# Changes to a minibinder against a Niabella sugar epimerase

The target is a sugar epimerase from Niabella: MRPAIIYGGAHNDVRGALLFNNSFDAGPVKRIYTIAHNDETFVRGWIGHEIEHRWFTVLSGSFRITVLPVTDWHQPDLNPSQALSFDLDAVQLDVLHIPPGHLFSLQATAVDARILVMADRAMGAESDEHRFPVG

The starting minibinder is: DELRDRFRRFLATVESPMLRRFAQERLDDVEAGRLEIVFLLQPEERAPGPDGRMEPFQQVVVFLRNLETGRVNLNIFLQPVPESQ

The predicted pose of the binder on its target:
Amino acid sequence: MRPAIIYGGAHNDVRGALLFNNSFDAGPVKRIYTIAHNDETFVRGWIGHEIEHRWFTVLSGSFRITVLPVTDWHQPDLNPSQALSFDLDAVQLDVLHIPPGHLFSLQATAVDARILVMADRAMGAESDEHRFPVG
Amino acid sequence: DELRDRFRRFLATVESPMLRRFAQERLDDVEAGRLEIVFLLQPEERAPGPDGRMEPFQQVVVFLRNLETGRVNLNIFLQPVPESQ
Repeated sequence: MRPAIIYGGAHNDVRGALLFNNSFDAGPVKRIYTIAHNDETFVRGWIGHEIEHRWFTVLSGSFRITVLPVTDWHQPDLNPSQALSFDLDAVQLDVLHIPPGHLFSLQATAVDARILVMADRAMGAESDEHRFPVG
Repeated sequence: DELRDRFRRFLATVESPMLRRFAQERLDDVEAGRLEIVFLLQPEERAPGPDGRMEPFQQVVVFLRNLETGRVNLNIFLQPVPESQ
């Protein structure tokens, strides 16, 4: 299973906007939180999970999400040539799905950007998270 | 019972006509126990309005669980923040 964007949609009128995603079922989601980046220089990562799924959708501004596959969690290959890059913005509730077995990093591409993070494992579950320095 | 009361109380505070209609159209399903809705109010933000002025707005993140199928939909509404006007 590989990372993919699940494309959403939007209805806008003079009274407001409704963003939706008819192709995304959030039934598996058990934990959510938001991350804010004040500027475009900070890179949050590398973070990855052995069994946990992650979904991301941008609430304001925009983010670049870089993804690397992992075959060895003790010595992951952090070679940029194997990375996939996804650019998300807040226009239509696009959802990036990152399956287990990947590392990801987050970088805002607009000032004061916010991103919603969703996961299929609850707070307090045994951790399967790995972290590595961004080089 | 308690979840239905919370839903009705929230509906009374909604500032977006679009969100209000969305919630009202689903009220029967919520009261019948066919649908659960969770509303997550986000911090107020500012963005350019039609005239270019920075105006306050608030996102409302909505999760809707269909209790007959288990499917959960995610919606986001943008609503204006009422000023003292």

Every structure and binding outcome described here comes from computation rather than experiment.

## Asn75→Asp

Is the binder's Asn75→Asp a gain-of-affinity change?

No, predicted affinity is essentially unchanged. On the binder's third strand, asparagine lies against target Leu18 and hydrogen-bonds to the backbone of target Leu19. Aspartate keeps the contact but loses the bond, which suggests that the bond contributes little. The starting design remains the running best.

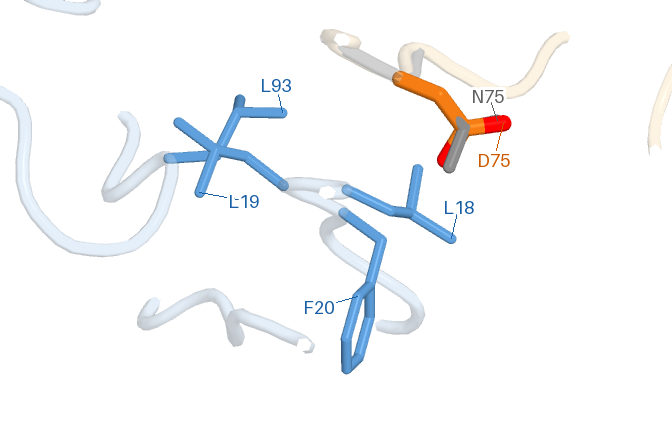
Binder Asn75→Asp, with the old side chain gray, the new one orange, and target Leu18, Leu19, Phe20 and Leu93 blue. In every panel, a dashed line is a polar contact in that particular model; some don't hold up in repeat predictions, and the text doesn't count them.

## Val38→Asp

How does binder Val38→Asp rate: helpful, harmful or neutral?

Neutral, by prediction. Position 38 lies on the first strand, and neither valine nor aspartate makes lasting contact with the target, so the added charge probably has little to act on. The mutant is set aside.

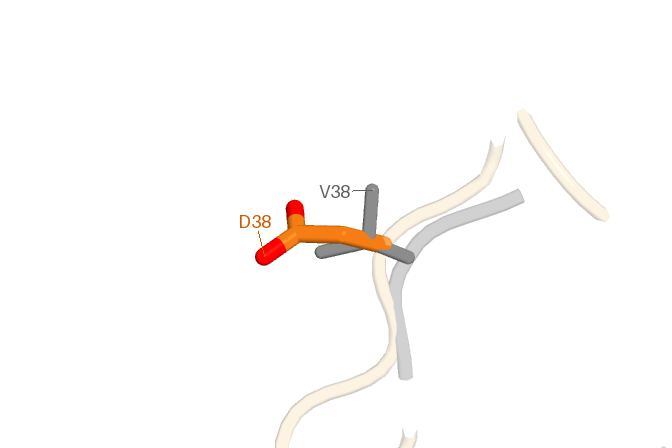
Binder Val38→Asp, with no target residue near enough to be drawn.

## Val72→Met and Phe77→Val

Would binder Val72→Met with Phe77→Val be a gain or a loss for binding?

Neither one, as modelled. Both positions are on the third strand. Methionine preserves valine's backbone hydrogen bonds to target Asp25 and Ala26 and its contact with Ala26 and Gly27. Binder Phe77 rests on target Leu18, whereas the smaller valine only grazes it and Ala17. The ring seems dispensable in this pairing, and neither change is kept.

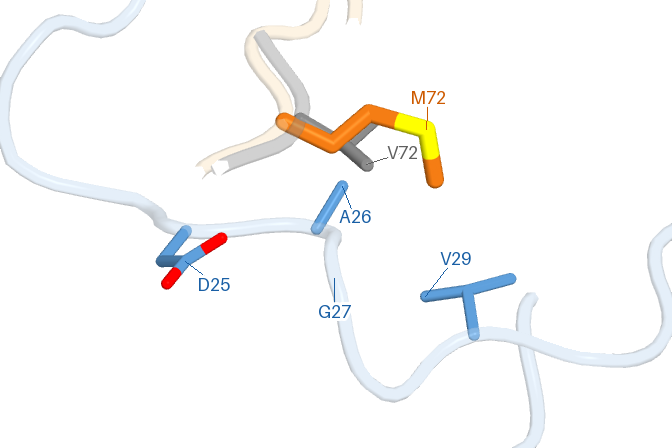
Binder Val72→Met beside target Asp25, Ala26, Gly27 and Val29.

## Val61→Met

Would binder Val61→Met help or hurt the interaction?

Neither, really, in the prediction. This second-strand valine scarcely reaches target Leu59 and Leu116, while the longer methionine settles against Leu116. Other contacts disappear, including that of binder Phe63 with target Met118, perhaps offsetting the gain. Valine stays.

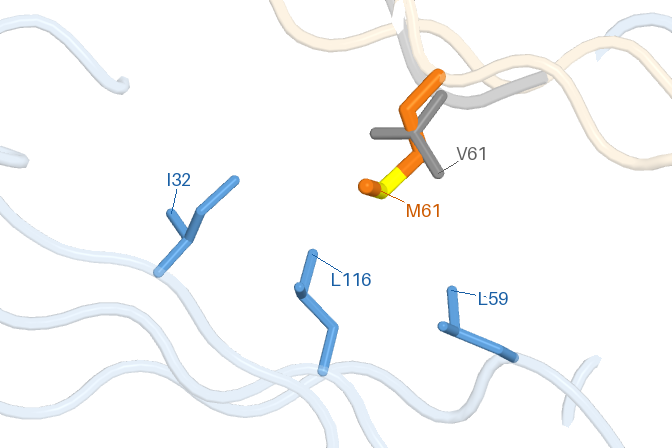
Binder Val61→Met near target Ile32, Leu59 and Leu116.

## Leu74→Tyr

Consider binder Leu74→Tyr. Does it raise, lower or preserve binding?

It lowers predicted binding. The third-strand leucine sits against target Leu93 and Met118. Tyrosine keeps these, reaches target Phe24, Thr57 and Val95, and hydrogen-bonds to Thr57, while binder Asn75 loses its bond to the target Leu19 backbone. Fitting a bulky ring with a polar tip into this mostly hydrophobic patch may cost more than the extra contacts return. Leucine is retained.

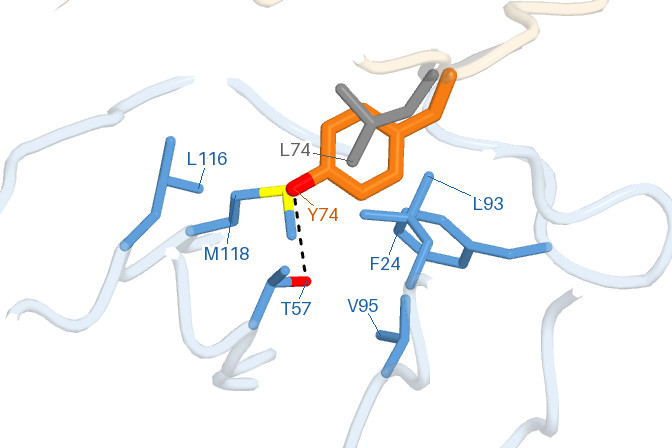
Binder Leu74→Tyr among target Phe24, Thr57, Leu93, Val95, Leu116 and Met118.

## Ile76→Met

Is binder Ile76→Met a gain-of-affinity change?

Yes, predicted affinity improves greatly, and this mutant becomes the running best. Both residues pair their third-strand backbone with target Leu19 and touch Leu19 and Leu93, but methionine also reaches target Leu59.

Contacts shift farther away too. Binder Ser16 gains a hydrogen bond to target Asp13 and contact with Arg15, binder Met18 leaves target Ala17 and Leu18 for Asn12, and binder Gln42 loses its bond to target Arg114. Removing isoleucine's branch near the backbone may let the binder seat differently, so the benefit need not come from methionine's reach.

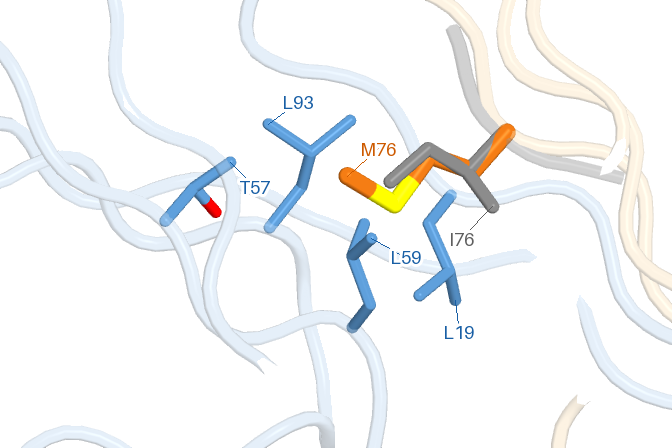
Binder Ile76→Met with target Leu19, Thr57, Leu59 and Leu93.

## Pro43→Leu and Glu45→Val

Do binder Pro43→Leu and Glu45→Val together rate as helpful, harmful or neutral?

Helpful, by prediction, and both join Met76 in the running best. On the first strand, leucine only brushes target Leu59 and Arg114, as proline does. Valine replaces glutamate's hydrogen bond to target Ser60 with simple contact. Next door, binder Arg46 gains a salt bridge to target Asp112. That charge pairing is a plausible source of the gain, though neither change can be credited alone.

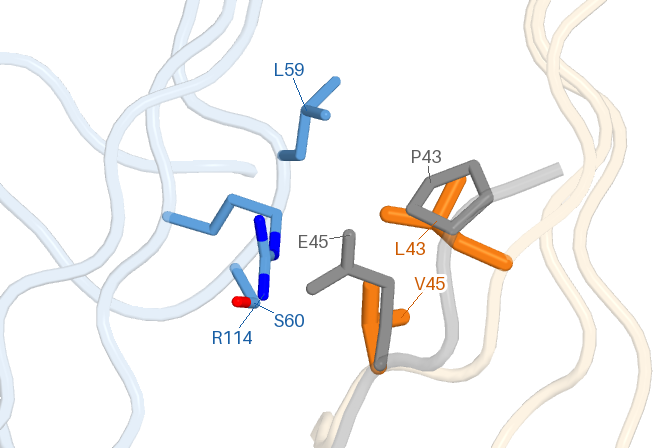
Binder Pro43→Leu and Glu45→Val near target Leu59, Ser60 and Arg114.

## Phe63→Trp

Would binder Phe63→Trp be a gain or a loss for binding?

Neither one is predicted. The second-strand phenylalanine meets target Ala26, Ile32, Leu116 and Met118. Tryptophan keeps all but Ala26, and binder Phe39 picks up target Val29 and Lys30. Either ring appears to cover this hydrophobic surface adequately, and the running best keeps phenylalanine.

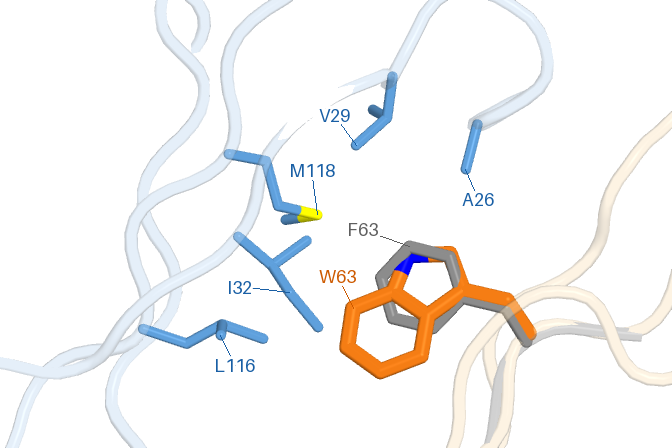
Binder Phe63→Trp among target Ala26, Val29, Ile32, Leu116 and Met118.

## Gln59→Trp and Val72→Tyr

Would binder Gln59→Trp with Val72→Tyr help or hurt the interaction?

Hurt, and badly, according to the model. On the second strand, tryptophan keeps glutamine's contact with target Leu59 and adds Ser60. On the third, tyrosine repeats valine's interactions with target Asp25, Ala26 and Gly27.

Elsewhere, binder Arg46 loses its salt bridge to target Asp112, and binder Phe63 trades target Leu116 for Val29. The added bulk may disturb the wider fit, but which ring is responsible is unresolved. Both changes are dropped.

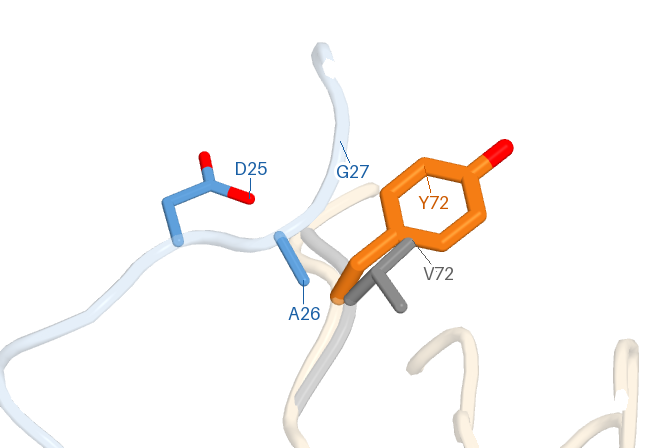
Binder Val72→Tyr beside target Asp25, Ala26 and Gly27.

## Pro50→Val and Asn75→Tyr

Consider binder Pro50→Val with Asn75→Tyr. Do they raise, lower or preserve binding?

They preserve predicted binding. Loop position 50 has no consistent target partner with either residue. On the third strand, tyrosine keeps asparagine's contact with target Leu18 and adds Phe20. Meanwhile the binder loses contacts at target His11, Asp13 and Arg15, possibly cancelling any benefit. Neither change carries forward.

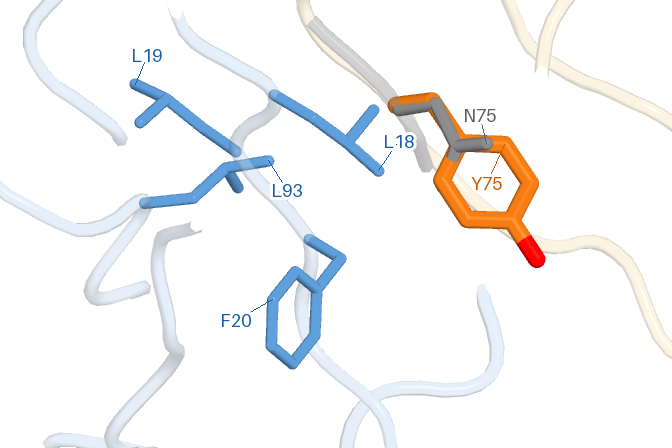
Binder Asn75→Tyr with target Leu18, Leu19, Phe20 and Leu93.

## Arg71→Gln

Is binder Arg71→Gln a gain-of-affinity change?

No, computed affinity stays about level. Like arginine, glutamine at this third-strand position hydrogen-bonds to the target Asn22 backbone and lies against Asp25. The positive charge therefore seems unnecessary, despite the acidic neighbour. Arginine remains in the running best.

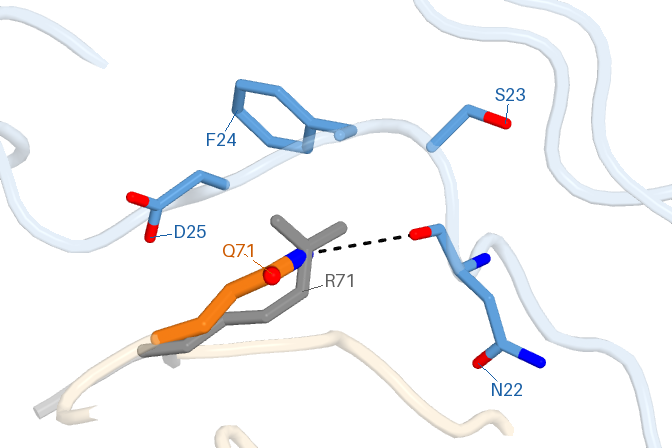
Binder Arg71→Gln near target Asn22, Ser23, Phe24 and Asp25.

## Leu41→Val and Asn75→Glu

How does binder Leu41→Val with Asn75→Glu rate: helpful, harmful or neutral?

Neutral, as modelled. On the first strand, leucine skims target Thr34 and Leu116, and valine is just as marginal beside Ile32. On the third, glutamate rests on target Leu18 as asparagine does, again suggesting that position 75 accepts varied chemistry. The mutant is not kept.

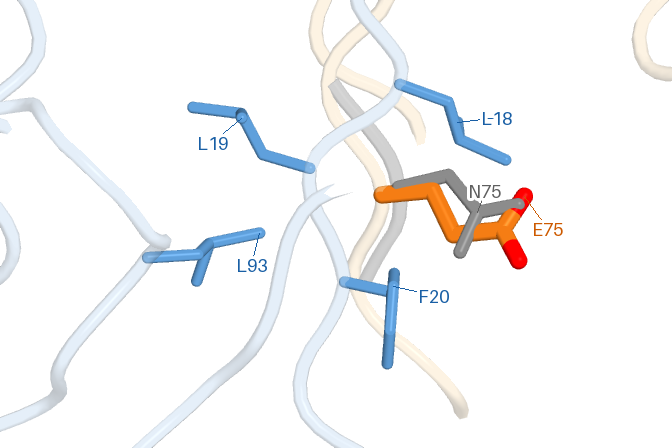
Binder Asn75→Glu beside target Leu18, Leu19, Phe20 and Leu93.

## Met76→Ala

Would binder Met76→Ala be a gain or a loss for binding?

Neither one, by prediction. Alanine keeps the backbone pairing and contact with target Leu19 but gives up Leu59 and Leu93. Methionine's reach thus appears inessential in this design, and the earlier gain may have come mainly from removing isoleucine. The contacts do not settle the matter. Methionine stays.

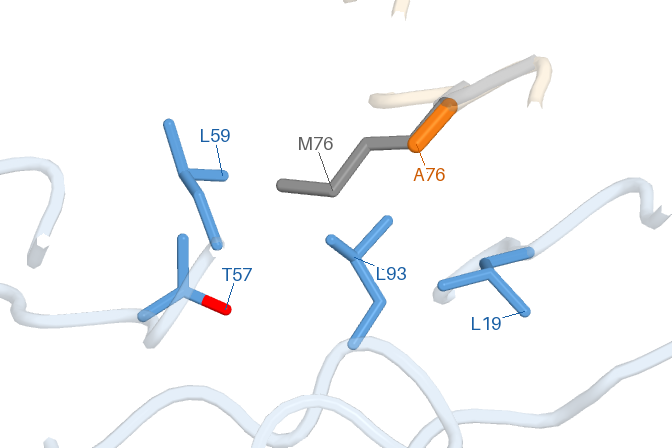
Binder Met76→Ala with target Leu19, Thr57, Leu59 and Leu93.

## Arg26→Ala and Leu74→Val

Would binder Arg26→Ala with Leu74→Val help or hurt the interaction?

Neither, really, in the model. On the second helix, alanine gives up only arginine's glancing contact with target Leu18. On the third strand, valine keeps target Leu93 and exchanges Met118 for Phe24. A compact hydrophobic residue seems to fit here more easily than tyrosine does. Neither change is adopted.

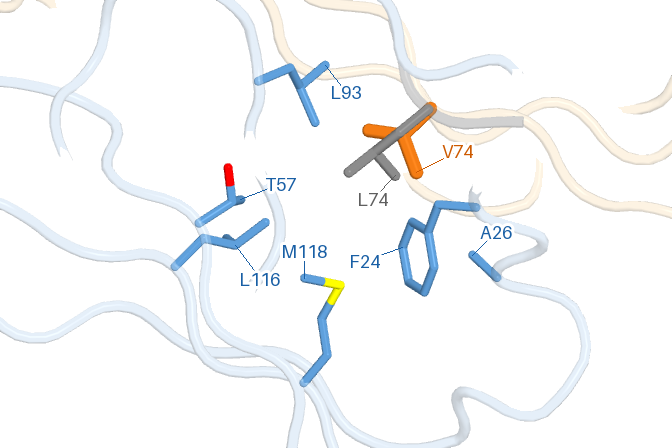
Binder Leu74→Val among target Phe24, Ala26, Thr57, Leu93, Leu116 and Met118.

## Val45→Leu

Consider binder Val45→Leu. Does it raise, lower or preserve binding?

It preserves predicted binding. The first-strand valine touches target Ser60, and the longer leucine extends to Leu59 as well. Extra hydrophobic contact at this spot apparently adds little, so valine remains.

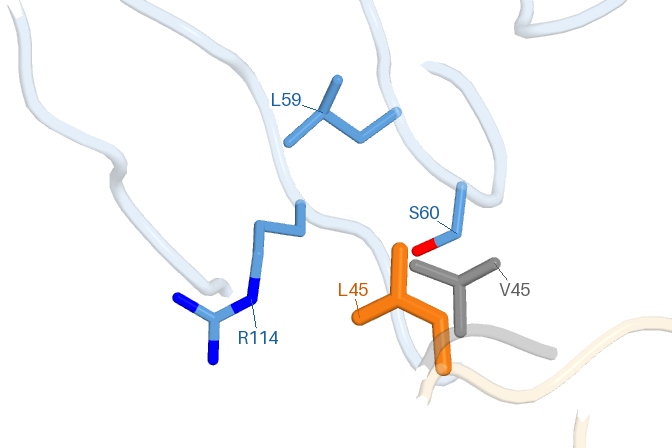
Binder Val45→Leu near target Leu59, Ser60 and Arg114.

## Met76→Arg

Is binder Met76→Arg a gain-of-affinity change?

No, predicted affinity is about the same. Arginine retains the backbone pairing with target Leu19 and the contacts with Leu19, Leu59 and Leu93, and adds hydrogen bonds to the target backbone at Val58 and Leu59. Its unbranched stem may stand in for methionine, while the new bonds merely repay the cost of placing a charge among leucines. Methionine is retained.

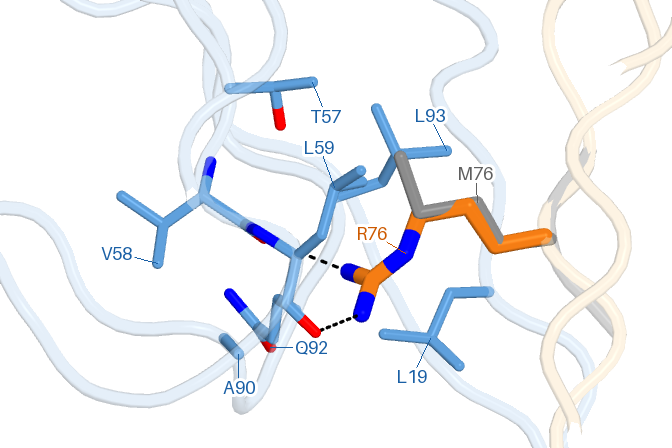
Binder Met76→Arg with target Leu19, Thr57, Val58, Leu59, Ala90, Gln92 and Leu93.

## The overall best design

Which design comes out ahead?

The mutant carrying Pro43→Leu, Glu45→Val and Ile76→Met is predicted to bind far better than the start, and its interface is modelled with confidence.

Its sequence is: DELRDRFRRFLATVESPMLRRFAQERLDDVEAGRLEIVFLLQLEVRAPGPDGRMEPFQQVVVFLRNLETGRVNLNMFLQPVPESQ

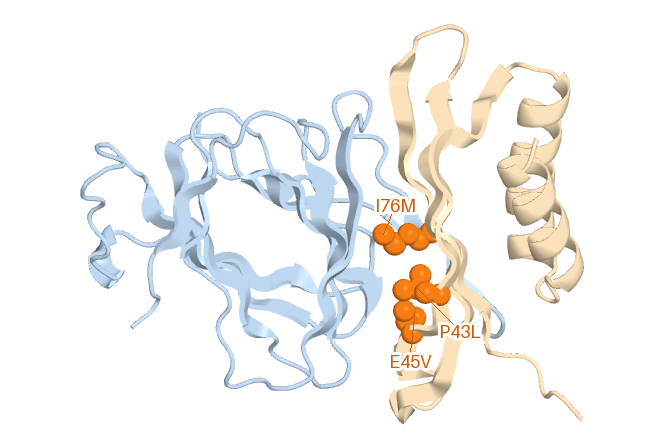
The final complex, with the target pale blue, the binder pale orange, and the changed binder side chains Leu43, Val45 and Met76 as orange spheres.

## What does this target want from a binder?

The predictions favor a third strand anchored through its backbone, with binder positions 72, 76 and 78 hydrogen-bonded to target Ala26, Leu19 and Ala17 respectively. At position 76 they strongly prefer methionine to isoleucine. Alanine and arginine match methionine in the later design, so avoiding a branch near the backbone may matter more than length.

For the hydrophobic surface around target Ile32, Leu93, Leu116 and Met118, they accept either phenylalanine or tryptophan at binder position 63 and favor a modest aliphatic residue at 74. They also favor binder Leu43 with valine or leucine at 45, alongside a salt bridge from binder Arg46 to target Asp112. Binder Ser16 and the second helix cover the target stretch from His11 to Leu18. Binder position 71 takes arginine or glutamine, and 75 tolerates amide, acidic and aromatic side chains.

The predictions argue against tyrosine at binder position 74 and against combining tryptophan at 59 with tyrosine at 72. A larger side chain that touches more of this target often brings no predicted gain, so each change is best judged by how the whole interface responds.